Designing an antibody against a carboxypeptidase regulatory-like domain

A phenylalanine on a β-strand sits in the middle of this site, flanked by another in the adjoining loop and a valine on the strand. The target is a carboxypeptidase regulatory-like domain-containing protein from Xanthomonadales, and the binder is an antibody Fv. All structures and binding outcomes here are predictions, with no affinity experiments behind them.

Target: MLHRRRLATLLLCSVLGAGSAHAQSSTLIGTTSDASTHEPLAGVRMTARGANGGTPTTVATDSSGNYRLTDLAPGTYTLQWDKPGYFTFVRADVQVRPNRTLRVNTELLPMAQSD

Starting antibody: VH: QVQLVQSGAEVKKPGSSVKVSCKASGGPYANLAIGWVRQAPGQGLEWVGSVIRVFGTTNYARKFQGRVTITADKSSNIAYMELTSLRFEDTAVYYCARALLKISDFDPDKYYLVMDVWGQGTTVTVSS VL: QSALTQPPSASGSPGQSVTISCTGTYNDIGFGDYVSWYQQHAGKVPKLMIFEVNKRASGVPDRFSGSKSGNTASLTVSGLQAEDEADYYCSSLDPNTGTTVFGGGTKLTVL

Structure prediction before any mutation:
Amino acid sequence: MLHRRRLATLLLCSVLGAGSAHAQSSTLIGTTSDASTHEPLAGVRMTARGANGGTPTTVATDSSGNYRLTDLAPGTYTLQWDKPGYFTFVRADVQVRPNRTLRVNTELLPMAQSD
Amino acid sequence: QVQLVQSGAEVKKPGSSVKVSCKASGGPYANLAIGWVRQAPGQGLEWVGSVIRVFGTTNYARKFQGRVTITADKSSNIAYMELTSLRFEDTAVYYCARALLKISDFDPDKYYLVMDVWGQGTTVTVSS
Amino acid sequence: QSALTQPPSASGSPGQSVTISCTGTYNDIGFGDYVSWYQQHAGKVPKLMIFEVNKRASGVPDRFSGSKSGNTASLTVSGLQAEDEADYYCSSLDPNTGTTVFGGGTKLTVL
Repeated sequence: MLHRRRLATLLLCSVLGAGSAHAQSSTLIGTTSDASTHEPLAGVRMTARGANGGTPTTVATDSSGNYRLTDLAPGTYTLQWDKPGYFTFVRADVQVRPNRTLRVNTELLPMAQSD
Repeated sequence: QVQLVQSGAEVKKPGSSVKVSCKASGGPYANLAIGWVRQAPGQGLEWVGSVIRVFGTTNYARKFQGRVTITADKSSNIAYMELTSLRFEDTAVYYCARALLKISDFDPDKYYLVMDVWGQGTTVTVSS
Repeated sequence: QSALTQPPSASGSPGQSVTISCTGTYNDIGFGDYVSWYQQHAGKVPKLMIFEVNKRASGVPDRFSGSKSGNTASLTVSGLQAEDEADYYCSSLDPNTGTTVFGGGTKLTVL
């Protein structure tokens, strides 16, 4: 996965007390629920694809419908949610800032007929 | 509720091009993907192609490769289908449809499209 | 050119059942559960009836049902009514190209 370049620790001595290379580590969390019942959905696969390419990162929601994706490089992401029995939902242009936690909550549209 | 409204009828000469617009409204699923289907007089439905707006990916039927361009405007809920080098055989009604997506089980870059809301159609007539 | 083969016509009397077939290959119908059925009345826009082989779209009566076996999908209309007279199209995902393919259509006549 693409990530921002860090200031290299090897440059410390030339800057005299300059900051160390900082971790480009961000976190994406959220809940996923059924759009009709509003019940939390376990086992939803959330995939994060960075705009700069690279391997997408995937996590799943737990029994309470929560997901947590850590160690993301800063940048622009497209997020995708998939679960059997539900239509795919996608959000483009999600901005992930350095060393921040971003919450994205989503409802998925069930494929089964609502009454 | 999702609605799709298409641009008006067009009369075109052979060799020219046409650009049909499709404006989708009605919630967060309204414009994730737009499919384009045409129907020549007295004929069946024929796939033209699609755009998955959020990925910027397009898919064109082999018959239209090189002559069709399907786009989606980033600042509006409008998708376009442009067909170039028009022939008499391109005379048809051109439909856009909102597609709900299901990612395929075999390839994450392939999608089954469920076209549940259709535009009113745009008649394109190619004549001299 | 249709990748999927449908009979050009079908008919039945009110109250009867009619089944419309849609035959393809393993690579479209046999593969996965990616079959849909569309209804089109004369002069009207297409309407989704069935998706994912056997799921009814919202507002579609339960007398419409879908199934598949091998490389053939079927739409069954039971309790046939006059308003069921229309053209019916099957469609499927082509996994090799990622395109949608349609059948040639079946004109259903209610006698």

That phenylalanine is target F89, initially met by heavy P28, Y29 and L32, while CDR-H3 lies along target F87 and T88. Numbering runs sequentially along each chain, not by an antibody convention. Each mutant is compared with the parent sequence, meaning the best design so far.

1. Light G32A/V35I changes two CDR-L1 residues, neither in steady contact with the target. The pair is expected to enhance affinity and becomes the parent sequence. The new side chains also stay clear of the target, but the pose shifts and heavy F55 leaves target T78. Any benefit is probably indirect, perhaps through loop shape.

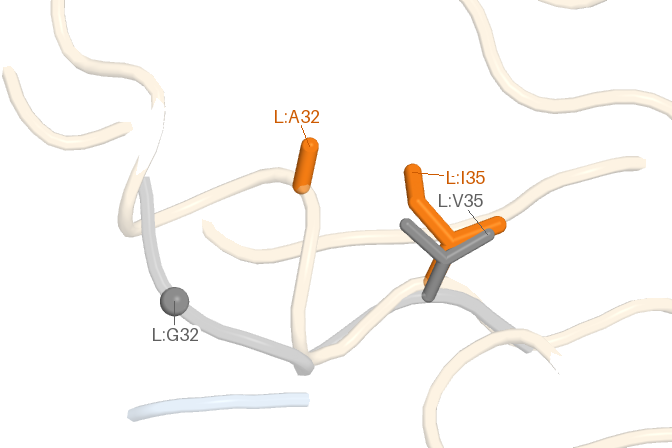
Light G32A/V35I, with the old binder laid onto the new pose, old side chains gray and new ones orange; target residues, blue in close-ups, are too distant to appear. Throughout, dashed lines are the polar contacts of just the one model drawn; the description keeps to bonds found in a majority of the models.

2. Heavy F55L/light G98S alters a CDR-H2 ring resting on target V90 and a CDR-L3 glycine grazing target L2. This mutant ranks worse. In a shifted pose, the leucine only brushes target T78 and V90, and the serine finds no lasting partner. Leucine may cover the valine less well, though either swap could be responsible.

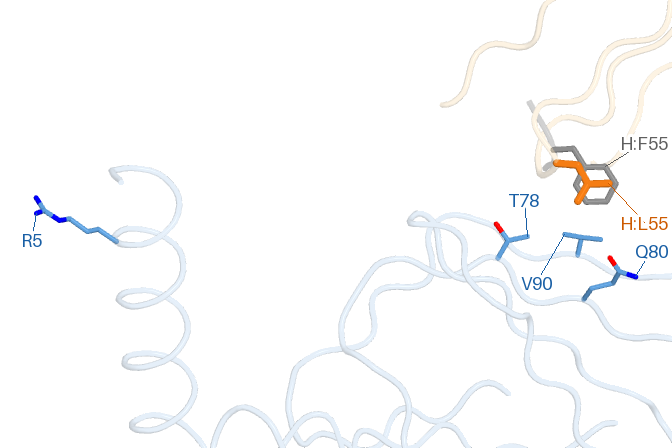
Heavy F55L beside target T78, Q80 and V90.

3. Heavy Y29M/D109R replaces the CDR-H1 tyrosine, which lies against target F89 and L109 and hydrogen-bonds to the latter's backbone, along with a CDR-H3 aspartate just reaching target R4 and R5. The combination is predicted to be highly damaging, and the antibody cannot be placed reliably. Methionine lacks the ring and hydroxyl, while arginine could repel the target's arginines; their effects cannot be separated.

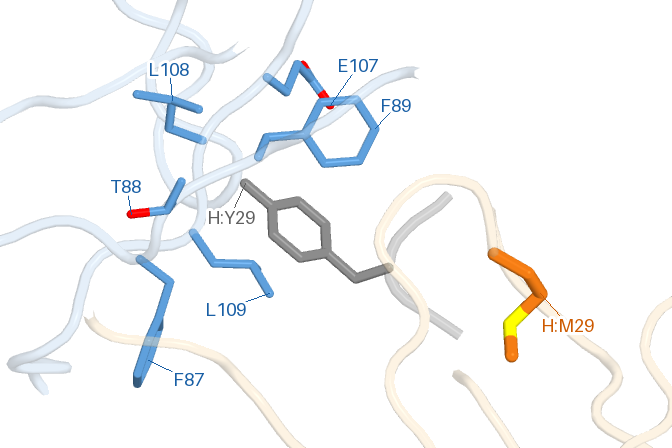
Heavy Y29M laid onto the earlier pose, near target F89, E107 and L109.

4. Heavy L100K swaps a CDR-H3 leucine nestled against target F87 and L109. It is expected to reduce affinity sharply, and no trustworthy pose emerges. The likely cost is burying a charge against two hydrophobic side chains that cannot compensate for its lost water.

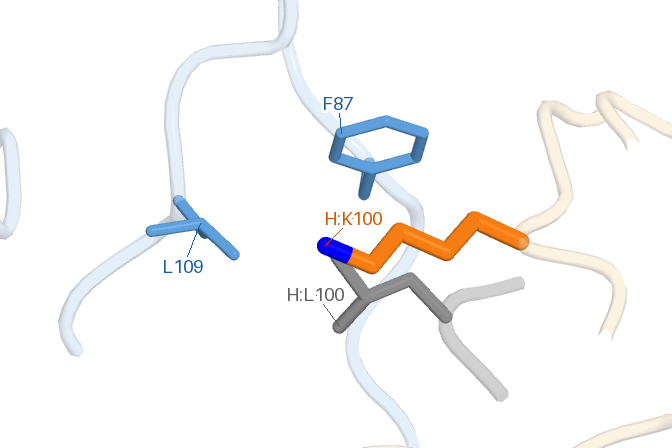
Heavy L100K with target F87 and L109.

5. Light I29V/L93Y combines a CDR-L1 position lacking steady target contact with a CDR-L3 leucine touching target L2. The mutant ranks better, and both swaps are carried forward. Neither new residue holds on to the target, but the pose moves and heavy K102 settles against target F87. That repositioning may explain the gain.

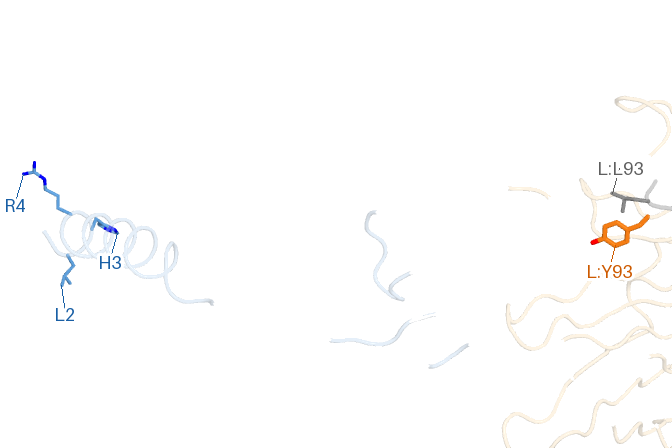
Light L93Y near target L2, H3 and R4.

6. Heavy K102Q/light R56Y changes a CDR-H3 lysine that leans on target F87 and M111 and hydrogen-bonds to the backbone of target K83 and Y86, plus a CDR-L2 arginine skimming target A112 and Q113. The pair is predicted to be strongly deleterious. Glutamine keeps only target M111, and the new tyrosine makes glancing contact. Heavy Y29 gains target F87 and T88, but heavy I103 loses its hydrogen bond to T88 and light K55 leaves target M111. Lysine's reach and charged tip may matter, although the swaps are not isolated.

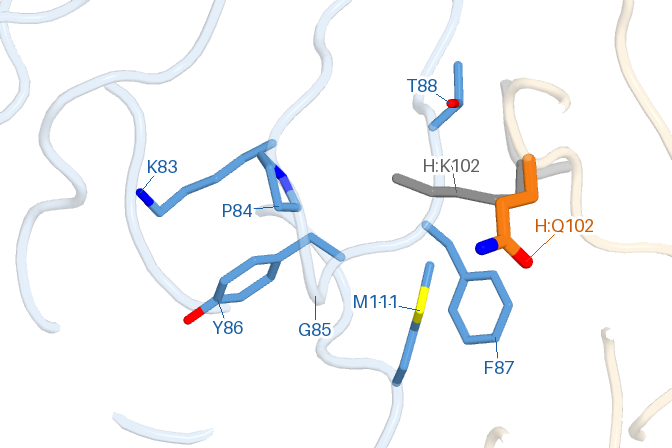
Heavy K102Q among target K83, Y86, F87 and M111.

7. Heavy P28K/light Y93L replaces the CDR-H1 proline against target F89 and reverts a light-chain tyrosine with no steady contact. This mutant ranks far worse. Neither replacement engages the target, and heavy K102 slips off target F87, despite a new salt bridge between heavy D105 and target R45. Losing proline's rigid, nonpolar ring is one plausible cause, and the reversion is another.

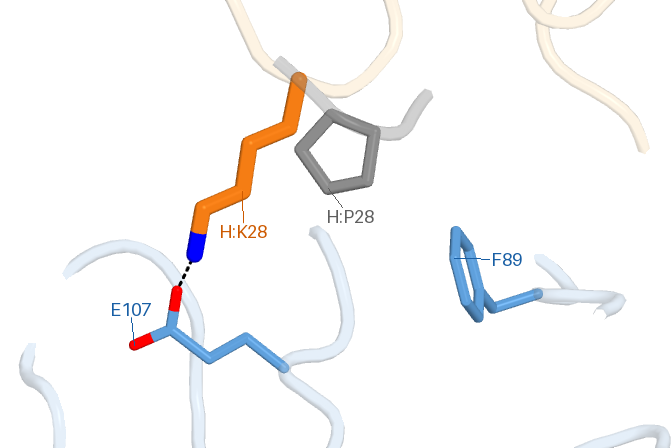
Heavy P28K near target F89 and E107.

8. Heavy L32Y enlarges another CDR-H1 residue touching target F89. The swap is expected to reduce affinity. Tyrosine keeps that contact, reaches target V90 and hydrogen-bonds to its backbone. However, heavy P28 leaves target F89, and heavy Y29 loses its hydrogen bond to target L109. The larger ring seems to gain at its neighbors' expense.

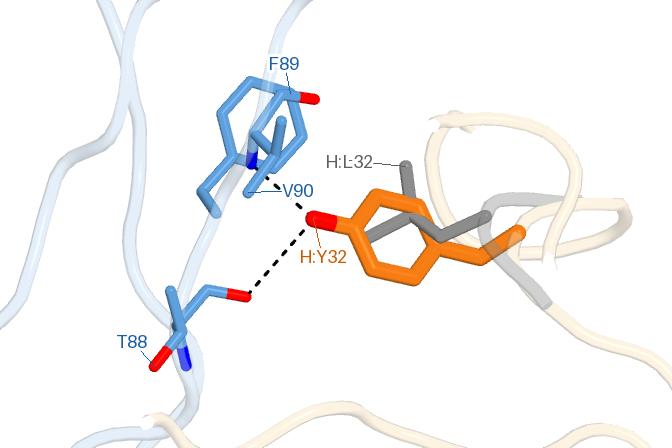
Heavy L32Y against target T88, F89 and V90.

9. Heavy Y29I/L101T pairs the tyrosine on target F89 and L109 with a CDR-H3 leucine that touches target T88 and bonds to it backbone to backbone. The prediction is severely damaging, with no dependable pose. Isoleucine cannot reproduce tyrosine's hydrogen bond and threonine offers less nonpolar surface, so both may contribute.

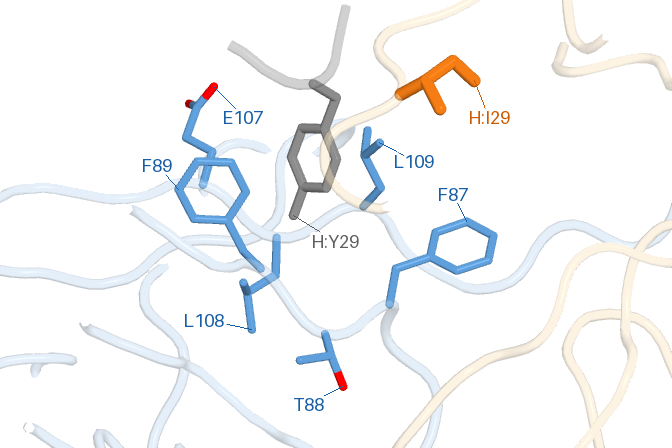
Heavy Y29I with target F89, E107 and L109.

10. Heavy Y29V changes only the tyrosine that bridges target F89 and L109. It ranks far worse. Valine makes no lasting contact, and heavy P28 and L32 both leave target F89, though heavy N31 moves in and heavy V54 reaches target A92. The tyrosine appears to position the whole loop.

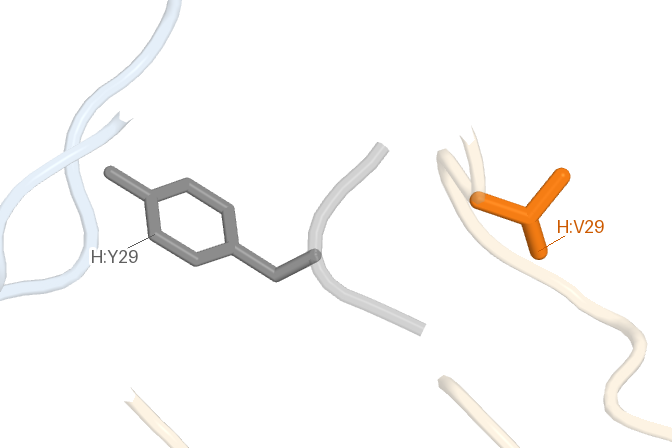
Heavy Y29V, with the old binder laid onto the new pose and no target residue close enough to draw.

11. Heavy Y29N/L101F again alters the partners of target F89 and L109 and of target T88. A large reduction in affinity is expected. In the shifted pose, asparagine touches target F89 but misses L109, and heavy P28 loses its contact. Phenylalanine keeps the backbone pairing and adds target V90. Asparagine is probably too short to stand in for tyrosine, while phenylalanine's own effect remains unknown.

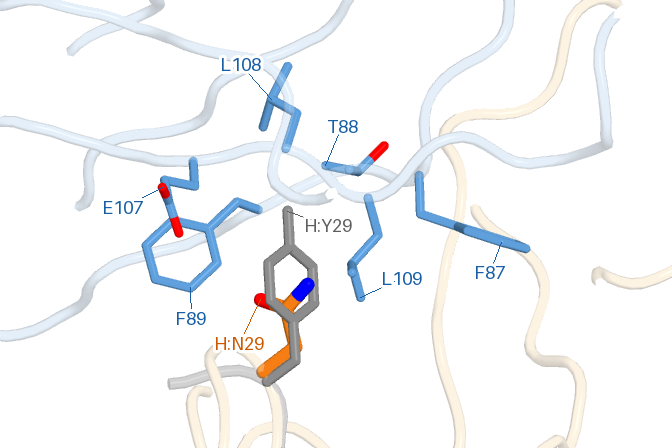
Heavy Y29N near target F87, F89 and L109.

12. Heavy Y29F/D105E removes the hydroxyl from the tyrosine bonded to target L109 and lengthens a CDR-H3 aspartate with no steady partner. The mutant is predicted to be strongly deleterious. Neither new residue engages the target, and heavy N31 replaces heavy P28 and L32 on target F89. A ring alone may be insufficient, though the second swap clouds the comparison.

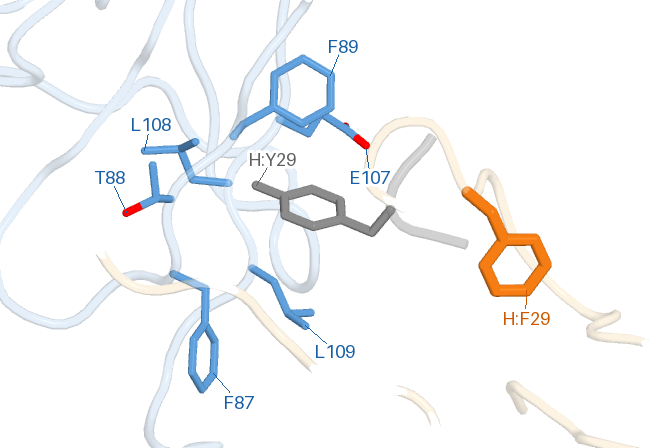
Heavy Y29F near target F89, E107 and L109.

13. Heavy Y29F/light N54F combines the same change at target F89 and L109 with a CDR-L2 position lacking steady contact. It ranks far worse. The pose shifts, neither phenylalanine holds the target, and heavy A30 and N31 take over target F89 from heavy P28 and L32. A similar result with a different companion swap points toward the missing hydroxyl.

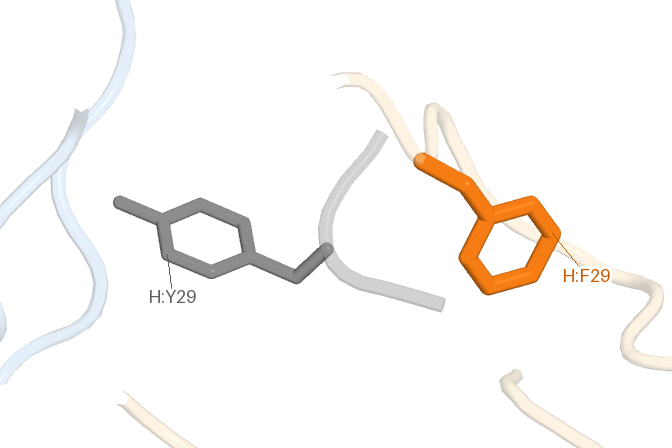
Heavy Y29F, with the old binder laid onto the new pose and no target residue within drawing range.

14. Light S58I replaces a CDR-L2 serine that grazes target A112. It is predicted to be neutral, and the parent sequence stays. Isoleucine only brushes target P110 and A112, probably burying too little surface to matter.

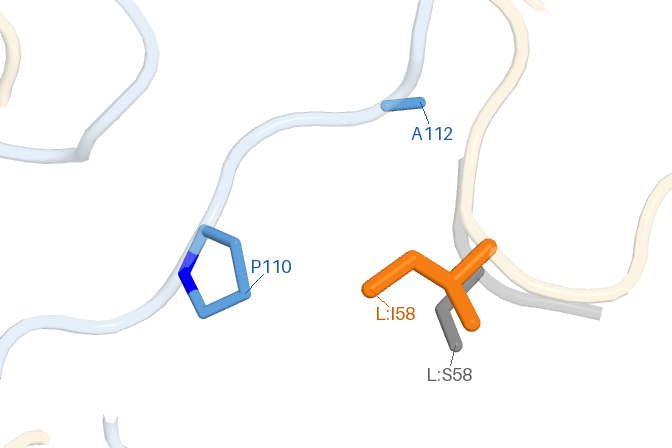
Light S58I beside target P110 and A112.

15. Heavy Y29A trims the tyrosine on target F89 and L109 to a methyl group. Affinity is expected to fall steeply. Alanine has no steady contact, heavy N31 replaces heavy L32 on target F89, and light D62 ends up near the like-charged target D115. As with valine, losing the tyrosine seems to unseat the loop.

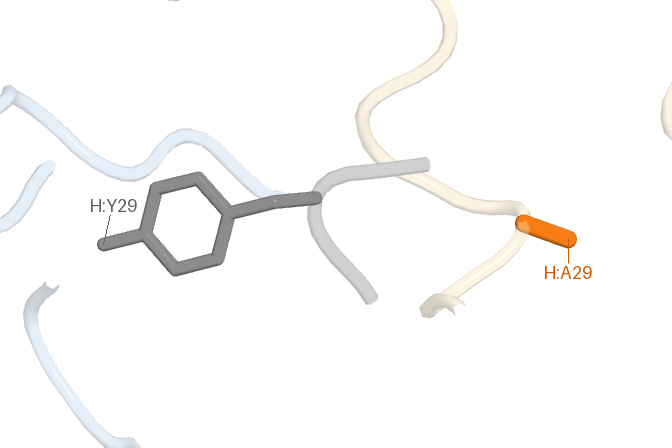
Heavy Y29A, with the old binder laid onto the new pose and no target residue near enough to show.

16. Heavy L101I moves the branch point of the leucine that touches and pairs with target T88. The swap is predicted to be advantageous and is kept. Its contacts are unchanged, so they do not explain the gain. One possibility is that β-branched isoleucine favors the extended backbone needed for pairing.

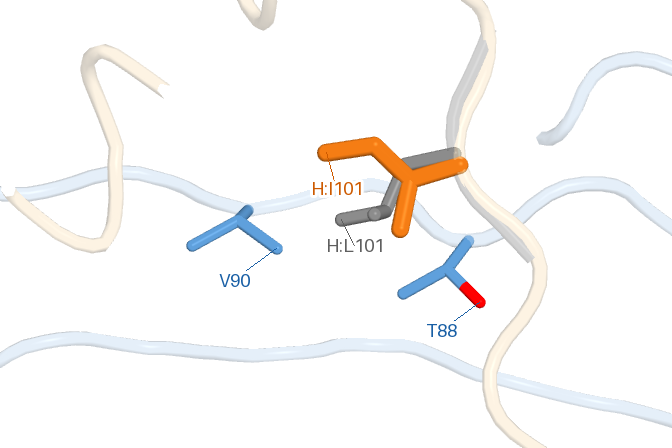
Heavy L101I with target T88 and V90.

The best design carries heavy L101I and light I29V/G32A/V35I/L93Y. It ranks far better than the start, and its interface is predicted with confidence.

Final antibody: VH: QVQLVQSGAEVKKPGSSVKVSCKASGGPYANLAIGWVRQAPGQGLEWVGSVIRVFGTTNYARKFQGRVTITADKSSNIAYMELTSLRFEDTAVYYCARALIKISDFDPDKYYLVMDVWGQGTTVTVSS VL: QSALTQPPSASGSPGQSVTISCTGTYNDVGFADYISWYQQHAGKVPKLMIFEVNKRASGVPDRFSGSKSGNTASLTVSGLQAEDEADYYCSSYDPNTGTTVFGGGTKLTVL

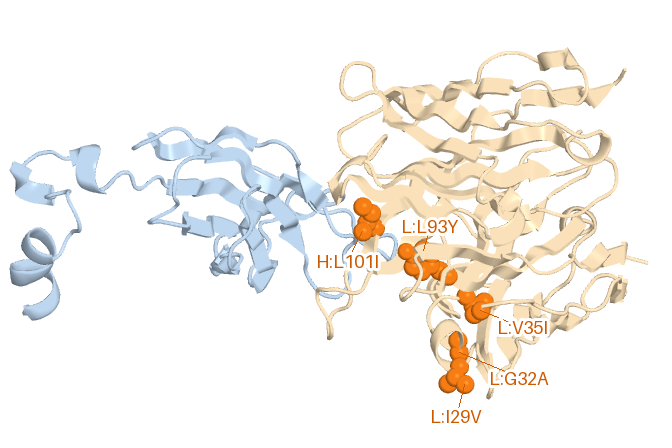
The final complex, with the target pale blue, the antibody pale orange and changed side chains as orange spheres.

The predictions favor a compact hydrophobic cluster around target F89: proline at heavy 28, leucine at heavy 32 and, above all, tyrosine at heavy 29. In the final model, that tyrosine also touches target L109 and hydrogen-bonds to the backbone of target E107 and L109. Every mutant replacing it ranks far worse.

In CDR-H3, they favor a nonpolar heavy L100 against target F87 and L109, isoleucine at heavy 101, and backbone hydrogen bonds from heavy I101 and I103 to target T88. Heavy V114 and light F51 add cover on target F87. With less certainty, they favor the long heavy K102 across target F87 and M111, and the aromatic heavy F55 on target V90.

The changes to avoid are a positive charge at heavy 100, extra bulk at heavy 32, and loss of tyrosine's ring or hydroxyl at heavy 29. Added contacts are a poor bargain when they displace this core, whereas light-chain swaps outside it can improve predicted binding without touching the target.